# Mutating a minibinder against a cupin-family protein

The target was a mannose-6-phosphate isomerase-like protein (cupin superfamily) from Streptomycetaceae.

Target sequence: MQKFTIGDSKLESEYGIGIGRWDRYPGTGNLPFDAMWCQVPADSQSTPDSHPEVELAIVLGGEATFTVDGVDTAAPVGTAMLLSPGERHVITANGGPVSILSIYWLPGTGRVSDDA

Starting binder, 65 residues: SPEQRRRVERLVRILAALYNSEDPEEQRRLAREFGREFAEIKGNPEAVEQFIEFLMNDVRAFLAQ

Predicted structure:
């Protein structure tokens, strides 16, 4: 098994931040949910986003602030933030760059891969 | 280590429960539990790598039952 980290993955620039969607890498397709690496550049922030998926964002590095429906929450490394459906969110990097693993899925499916 | 592996497995079980939940309050409770468990490994790069590796290679088999 090869090592799989955000630092060893190719990221594409989307919405002003680095995005690495896991289904685009060898061996990471067909998971029961979607996943992506997110890297917020130093002293910057993501564009506002709101989506029907539940998202669990795990801060792997840096000091983040999550602004959710206008409320700021500090998210240092090791923080897991749950973003509920429809919550408008912005992720801000405080000083240095922020690295995040986001795992997201549509609620209410109750299924992981056998709907086809 | 066996202890590290057990913690990684707990993390994955919490994630599976979150994935299958339709109740916002249950989801918030599970997310807090996940955060507490993940905080215990955040300073251990080997444990974090094991968690990511488990997601890549094993989570489908673990969740299928």
């Amino acid at each position: 098994m090869q090592k799989f980290t955000i630092g060893d993955s190719k990221l594409e620039s989307e919405y002003g931040i680095g995005i690495g969607r896991w289904d685009r890498y060898p061996g990471t397709g067909n998971l029961p949910f979607d996943a992506m690496w997110c890297q917020v550049p130093a002293d910057s922030q993501s564009t506002p986003d709101s989506h029907p998926e539940v998202e669990l964002a795990i801060v792997l590095g840096g000091e983040a602030t999550f602004t959710v429906d206008g409320v700021d929450t500090a998210a240092p490394v090791g923080t897991a933030m749950l973003l509920s459906p429809g919550e408008r969110h912005v992720i801000t990097a405080n000083g240095g760059p922020v690295s995040i693993l986001s795992i997201y899925w549509l609620p209410g499916t109750g299924r992981v891969s056998d709907d086809a | 280590s066996p202890e590290q592996r057990r913690r990684v497995e707990r993390l994955v079980r919490i994630l599976a429960a979150l994935y299958n939940s339709e109740d916002p309050e249950e989801q918030r409770r599970l997310a807090r539990e996940f955060g507490r468990e993940f905080a215990e490994i955040k300073g251990n790069p080997e444990a974090v790598e094991q968690f990511i590796e488990f997601l890549m290679n094993d989570v489908r088999a673990f969740l299928a039952q």

All structures and changes in binding described here were computed, not measured.

## Around the target's Pro32 and Gly78

The predicted affinity conferred by Tyr19Glu, Glu53Tyr and Leu55Asp trailed that of the starting binder, the first reference. The mutant could not be placed reliably. On binder helix 1, Tyr19 had hydrogen-bonded to the target's Pro32 backbone and packed against Phe33 and Trp105. On helix 3, Leu55 had touched the target's Trp22, while Glu53 had no steady partner. Putting carboxylates against aromatic surfaces was probably costly.

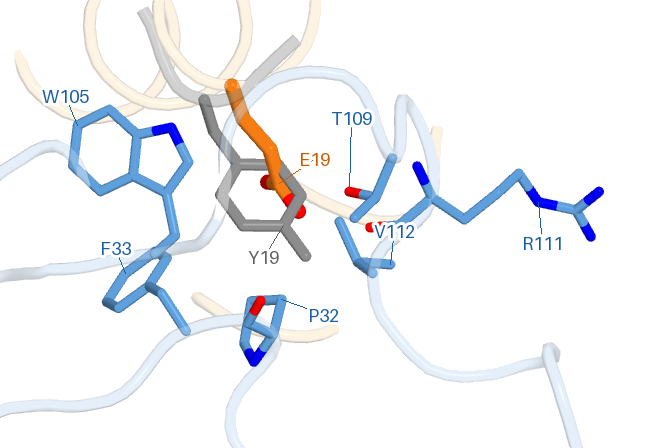
Tyr19Glu overlaid on the reference pose near Pro32, Phe33 and Trp105, with the old side chain gray, the new one orange and target residues blue. Only one of the repeated predictions is pictured each time, with dashes for its possible hydrogen bonds; a bond that most other predictions lack is treated as absent in the text.

The sequence containing Lys42Ser, Ile52Met, Leu55Tyr and Arg60Glu was predicted to bind more loosely, and its position was uncertain. Loop residue Lys42 had rested on the target's Gly78, Ile52 and Leu55 on Trp22, and Arg60 along Asn30 to Pro32. With all these disturbed together, no single cause stood out.

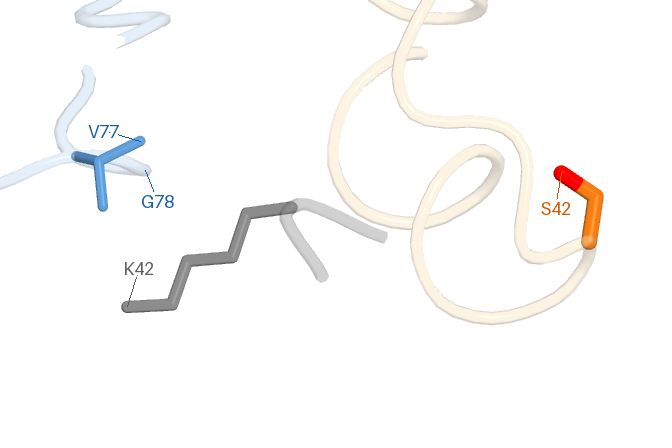
Lys42Ser overlaid on the reference pose beside target Val77 and Gly78.

According to the model, Glu22Asp, Lys42Val and Arg60Glu likely enhanced binding greatly, and this mutant became the reference. Val42 added the target's Val77 to its Gly78 contact, and binder Phe38 reached target Leu60. Asp22 only grazed the target's Gly108, and Glu60 lost the arginine's hydrogen bond to the target's Asn30 backbone. Better nonpolar packing around Val42 was a plausible, though unisolated, source of the gain.

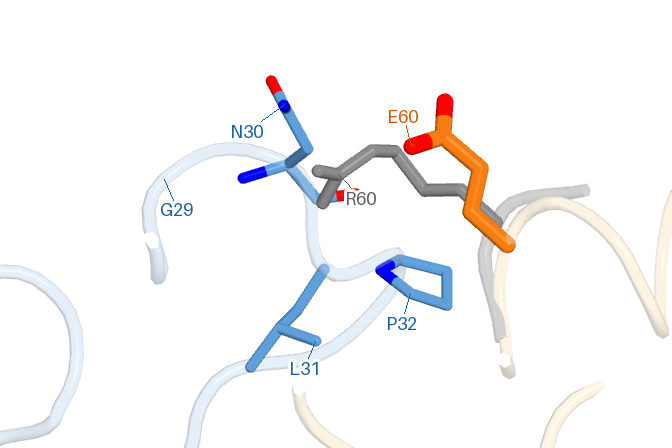
Arg60Glu beside target Asn30, Leu31 and Pro32.

## The target's tryptophans and nonpolar strands

Against the reference, the Val48Met, Phe51Val and Leu55Val mutant lost heavily on predicted affinity and had no dependable pose. Val48 and Phe51 had only brushed the target's Leu60 and Leu101, respectively, but Leu55 had packed on Trp22 and Phe33. The smaller valines may have left gaps and, being poor helix formers, weakened helix 3.

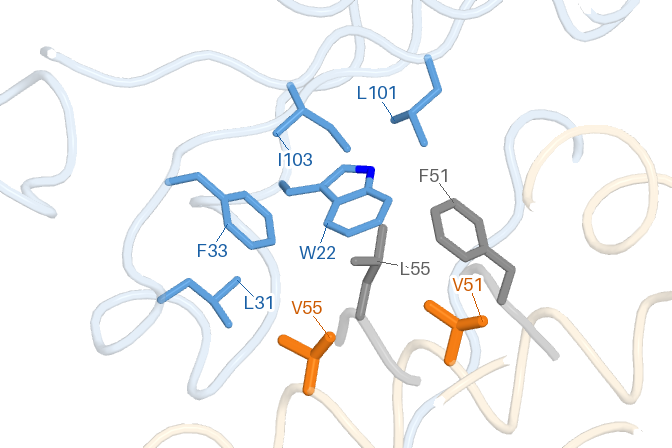
Leu55Val and Phe51Val near target Trp22, Phe33 and Leu101.

With Leu18Arg, Arg28Gln and Glu60Trp, the modelled interface was likely far worse than the reference's, and no convincing complex emerged. Leu18 had nestled among the target's Leu56, Leu82 and Trp105, whereas the other two positions made only glancing contact. A charge in that greasy patch was the likeliest problem.

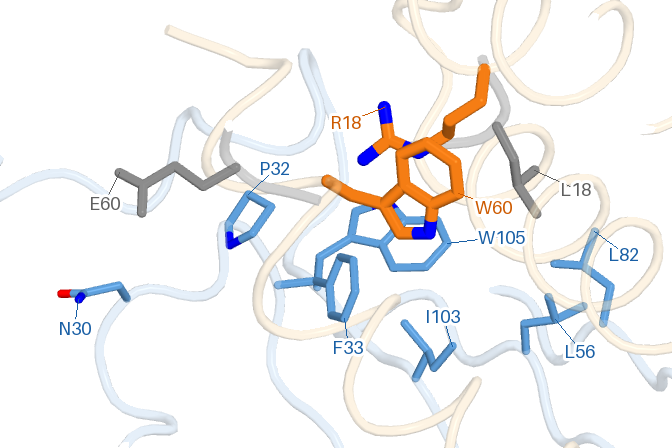
Leu18Arg and Glu60Trp overlaid on the reference pose near target Asn30, Leu56, Leu82 and Trp105.

The computed affinity conferred by Val48Met, Ile52Phe and Met56Ile fell below the reference's. Met48 still barely reached the target. Phe52 kept the target's Trp37 but exchanged Trp22 for Leu60 and Leu101, while Ile56 added Trp22 to its Phe4 contact. Binder Glu53 met target Met1, but binder Phe34 left target Ala80, suggesting that the bulkier ring shifted the fit.

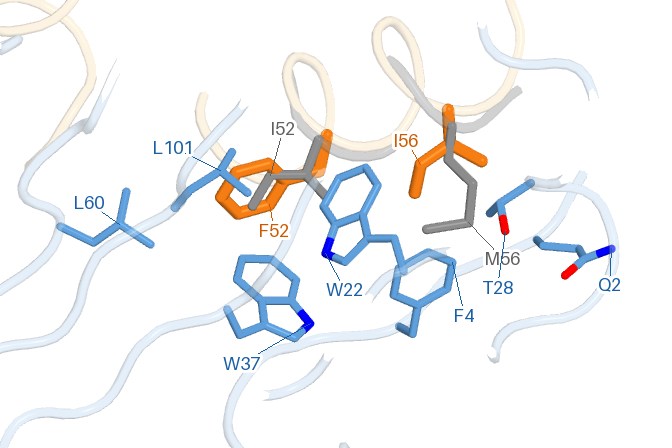
Met56Ile and Ile52Phe among target Phe4, Trp22, Trp37, Leu60 and Leu101.

The sequence containing Leu18Val, Ala31Leu and Phe34Ile was expected to bind far more loosely, and could not be positioned with confidence. On helix 2, Ala31 had sat against the target's Leu82, and Phe34 had covered Leu56, Ile58 and Ala80. All the replacements were nonpolar, so shape probably mattered: positions 18 and 34 shrank while 31 grew.

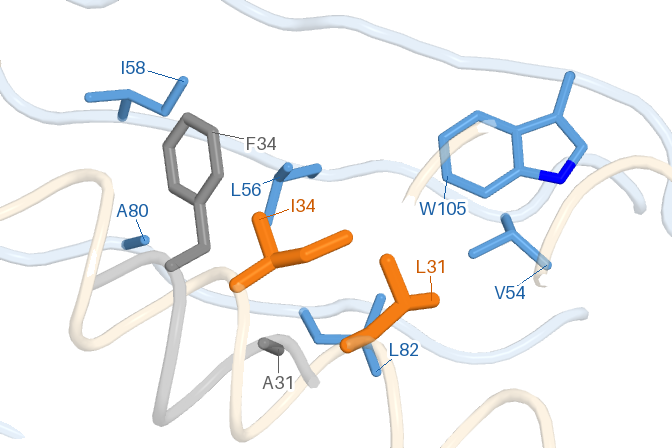
Ala31Leu and Phe34Ile near target Leu56, Ile58, Ala80 and Leu82.

In the model, Tyr19Phe, Phe34Gly, Glu49Phe and Ile52Met likely diminished binding sharply, leaving the pose unresolved. Phenylalanine lacked the hydroxyl with which Tyr19 could bond to the target's Pro32, and glycine removed the ring covering Leu56 and Ile58. The binder's contacts with target Lys3, Trp22 and Trp37 were also at stake, so the hydroxyl's own value remained unknown.

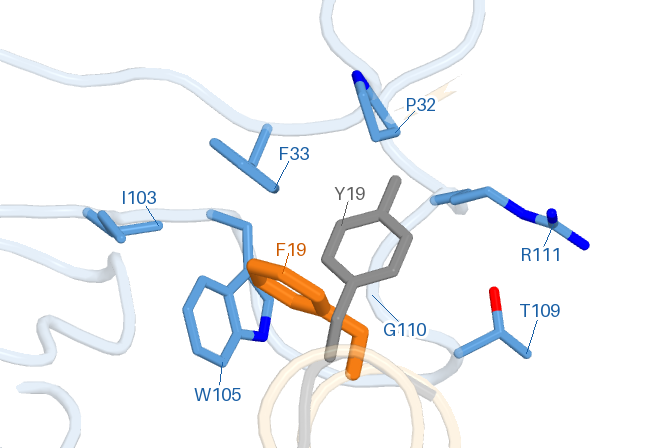
Tyr19Phe overlaid on the reference pose near target Pro32, Phe33 and Trp105.

## The target's Val77, Leu82 and neighbouring surface

Against the reference, the Gln27Met, Val42Ile and Glu49Val mutant lost on predicted affinity. Met27 picked up the target's Val54 and Ile42 added Leu60, but Val49 scarcely touched Lys3, against which the glutamate had packed. Losing a negative charge beside that lysine may have outweighed the new packing.

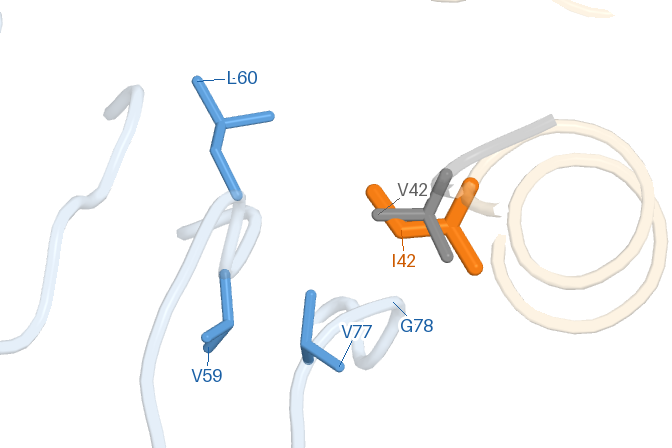
Val42Ile beside target Leu60, Val77 and Gly78.

The computed interface for Leu18Tyr, Ser21Val and Gln27Pro was likely much worse than the reference's, with no trustworthy placement. Ser21 had lacked a steady partner, and Gln27 had only skimmed the target's Leu82. Tyrosine may have fitted poorly in Leu18's space beside the target's Trp105, and proline could have distorted helix 2.

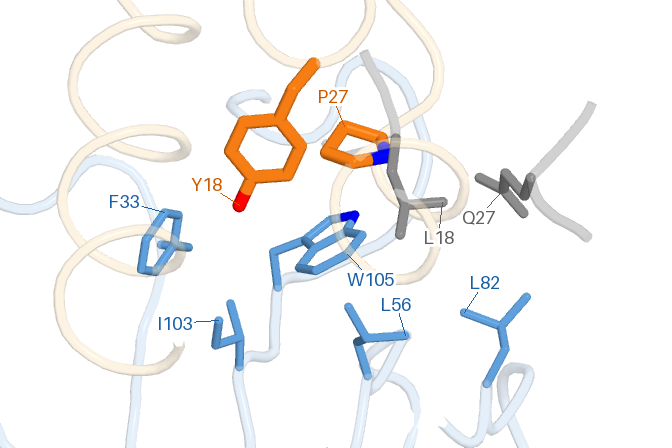
Leu18Tyr and Gln27Pro overlaid on the reference pose near target Leu56, Leu82 and Trp105.

The predicted affinity conferred by Arg28Val, Phe34Leu, Asn57Met and Glu60Leu lay far below the reference's, and the binding mode was unclear. Arg28 and Glu60 had been marginal contacts, and Asn57 had touched the target's Met1. Like isoleucine and glycine before it, leucine perhaps could not match Phe34's broad coverage of the target's strands.

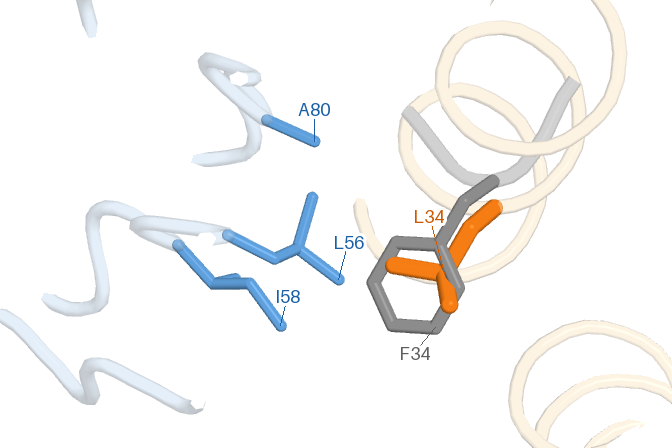
Phe34Leu beside target Leu56, Ile58 and Ala80.

The sequence containing Leu15Arg, Asn20Gln, Ala31Ser and Glu49Leu was modelled as binding much more loosely, without a settled pose. Leu15 had packed on the target's Ile103 and Ala31 on Leu82, so both nonpolar sites received polar groups, a probable penalty. Glu49's charge beside target Lys3 also went, while Asn20 had hardly touched Arg111.

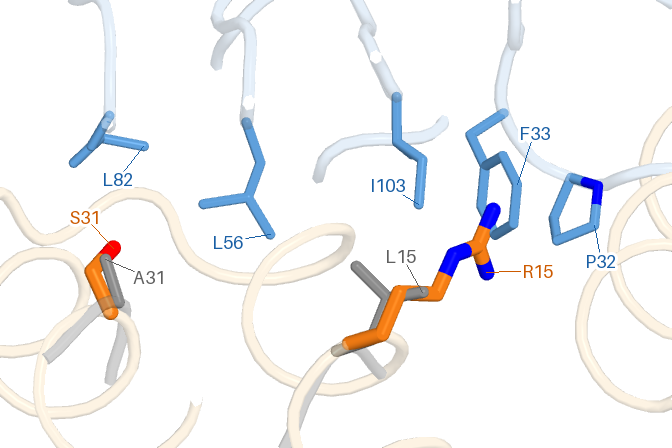
Ala31Ser and Leu15Arg overlaid on the reference pose near target Phe33, Leu82 and Ile103.

## Helix 3 and the target's N-terminal region

From the model's account, Gly35Thr, Glu46Asp and Met56Leu likely enhanced binding, and all three entered the reference. Thr35 hydrogen-bonded to the target's Ala80 backbone, which glycine had merely grazed. Leu56 kept the target's Phe4 and added Trp22 and Thr28, and binder Val42 reached target Leu60. Position 46 still had no steady contact, so the new bond or the fuller packing seemed likelier contributors.

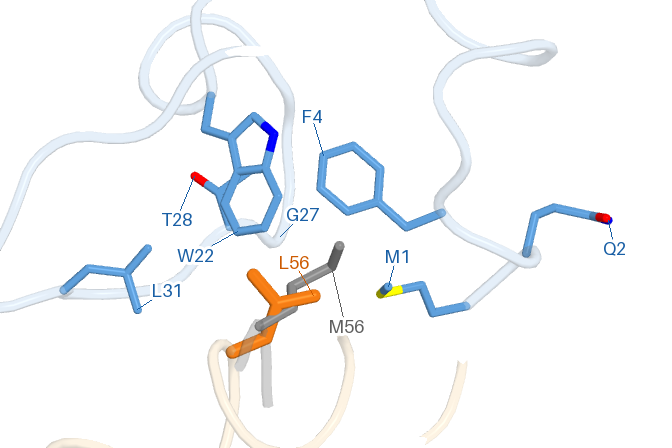
Met56Leu among target Phe4, Trp22 and Thr28.

Against this reference, the Leu15Ala, Phe51Leu and Leu63Arg mutant lost by a wide margin on predicted affinity, and its placement was unreliable. Leu15 had packed on the target's Phe33 and Ile103, Leu63 on Pro32, and Phe51 had lightly touched Ile58 and Leu101. Trimming two side chains and charging the third probably sacrificed too much nonpolar packing.

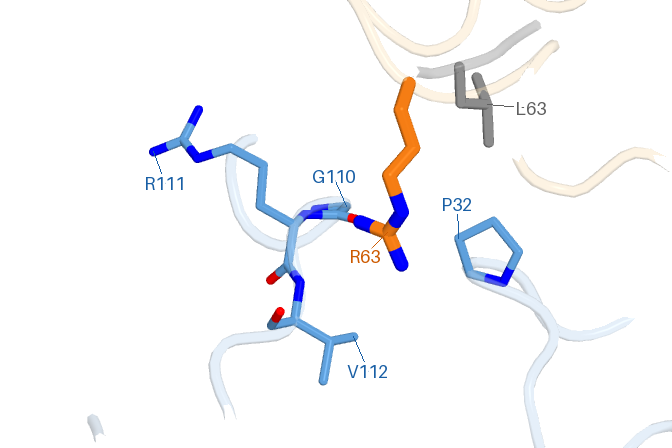
Leu63Arg near target Pro32, Gly110 and Arg111.

With Thr35Gly, Pro45Glu, Ile52Val and Val59Ile, the modelled interface was likely better than the reference's, and this mutant took its place. Val52 kept the target's Trp22 and traded Trp37 for Phe4, Ile59 retained Pro32 and Phe33, and binder Glu49 formed a salt bridge with target Lys3. Glu45 had no steady partner. Restoring Gly35 removed the bond to the target's Ala80, so that bond appeared dispensable in this setting.

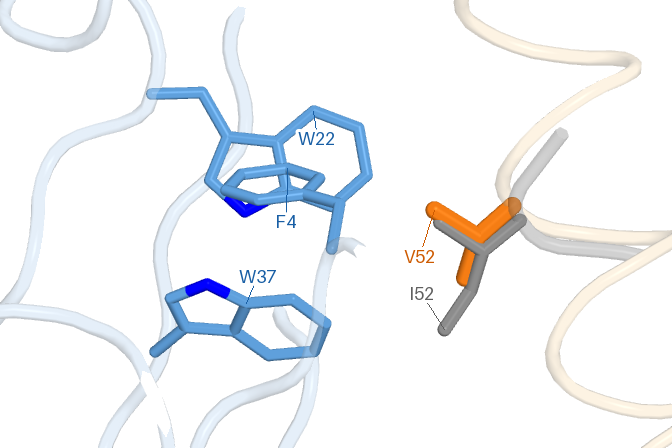
Ile52Val among target Phe4, Trp22 and Trp37.

The computed affinity conferred by Glu37Arg, Val48Ile and Glu49Ser trailed the reference's by far. Ser49 lost the salt bridge and barely reached the target's Lys3. Binder positions 37 and 48 had no steady contact before or after, so the contacts offered one probable cause but did not fully explain the size of the drop.

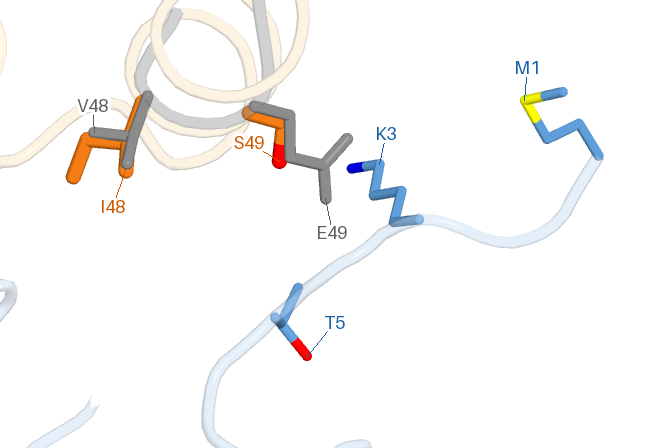
Glu49Ser and Val48Ile near target Met1, Lys3 and Thr5.

The sequence containing Val42Ala, Glu49Ile and Leu63Gln was predicted to bind more loosely. Ala42 kept only the target's Val77, and Ile49 packed on Lys3 and Thr5 but could form no salt bridge. Gln63 left the target's Pro32, and binder Ile59 slipped off Phe33. Several modest losses probably added up.

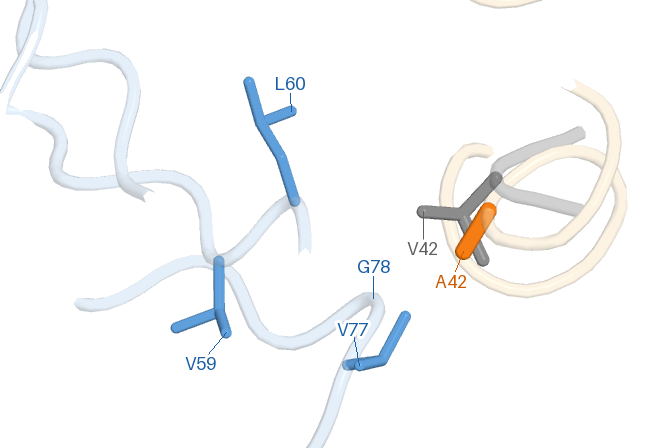
Val42Ala beside target Leu60, Val77 and Gly78.

## What the target wants from a binder

The best design carried Glu22Asp, Lys42Val, Pro45Glu, Glu46Asp, Ile52Val, Met56Leu, Val59Ile and Arg60Glu. It had a confidently modelled interface and was predicted to bind far better than the start.

Final sequence: SPEQRRRVERLVRILAALYNSDDPEEQRRLAREFGREFAEIVGNEDAVEQFVEFLLNDIEAFLAQ

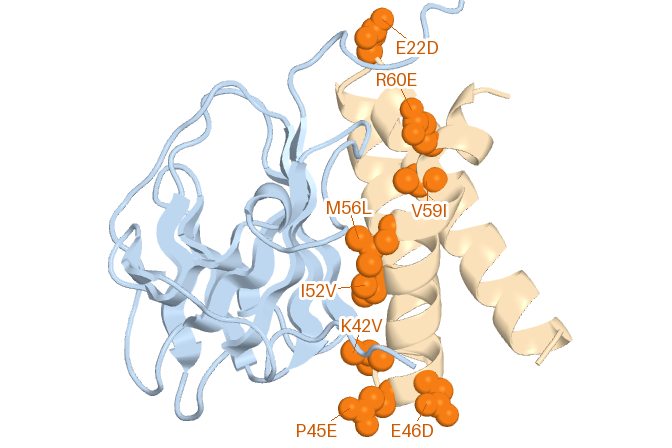
The final complex, with the target pale blue, the binder pale orange and side chains that differ from the start as orange spheres.

Because mutations came in groups, each positional preference was an inference. The predictions favored a closely fitted nonpolar face. On helix 1, that meant leucines at 15 and 18 against the target's Phe33, Ile103, Leu56 and Trp105, with Tyr19 bonding to the Pro32 backbone. On helix 2, it meant a small Ala31 against target Leu82, and aromatic Phe34 and Phe38 over target Ile58 and its neighbours. Loop residue Val42 covered the target's Leu60, Val77 and Gly78.

On helix 3, the predictions favored aliphatic Val52, Leu55 and Leu56 around the target's Trp22, Ile59 and Leu63 on Pro32, and an acidic Glu49 facing Lys3. They argued against putting charges in the nonpolar patches, shrinking Leu15, Phe34 or Phe51, reshaping Leu18 or Leu55, crowding positions 31 and 52, and removing the charge at 49.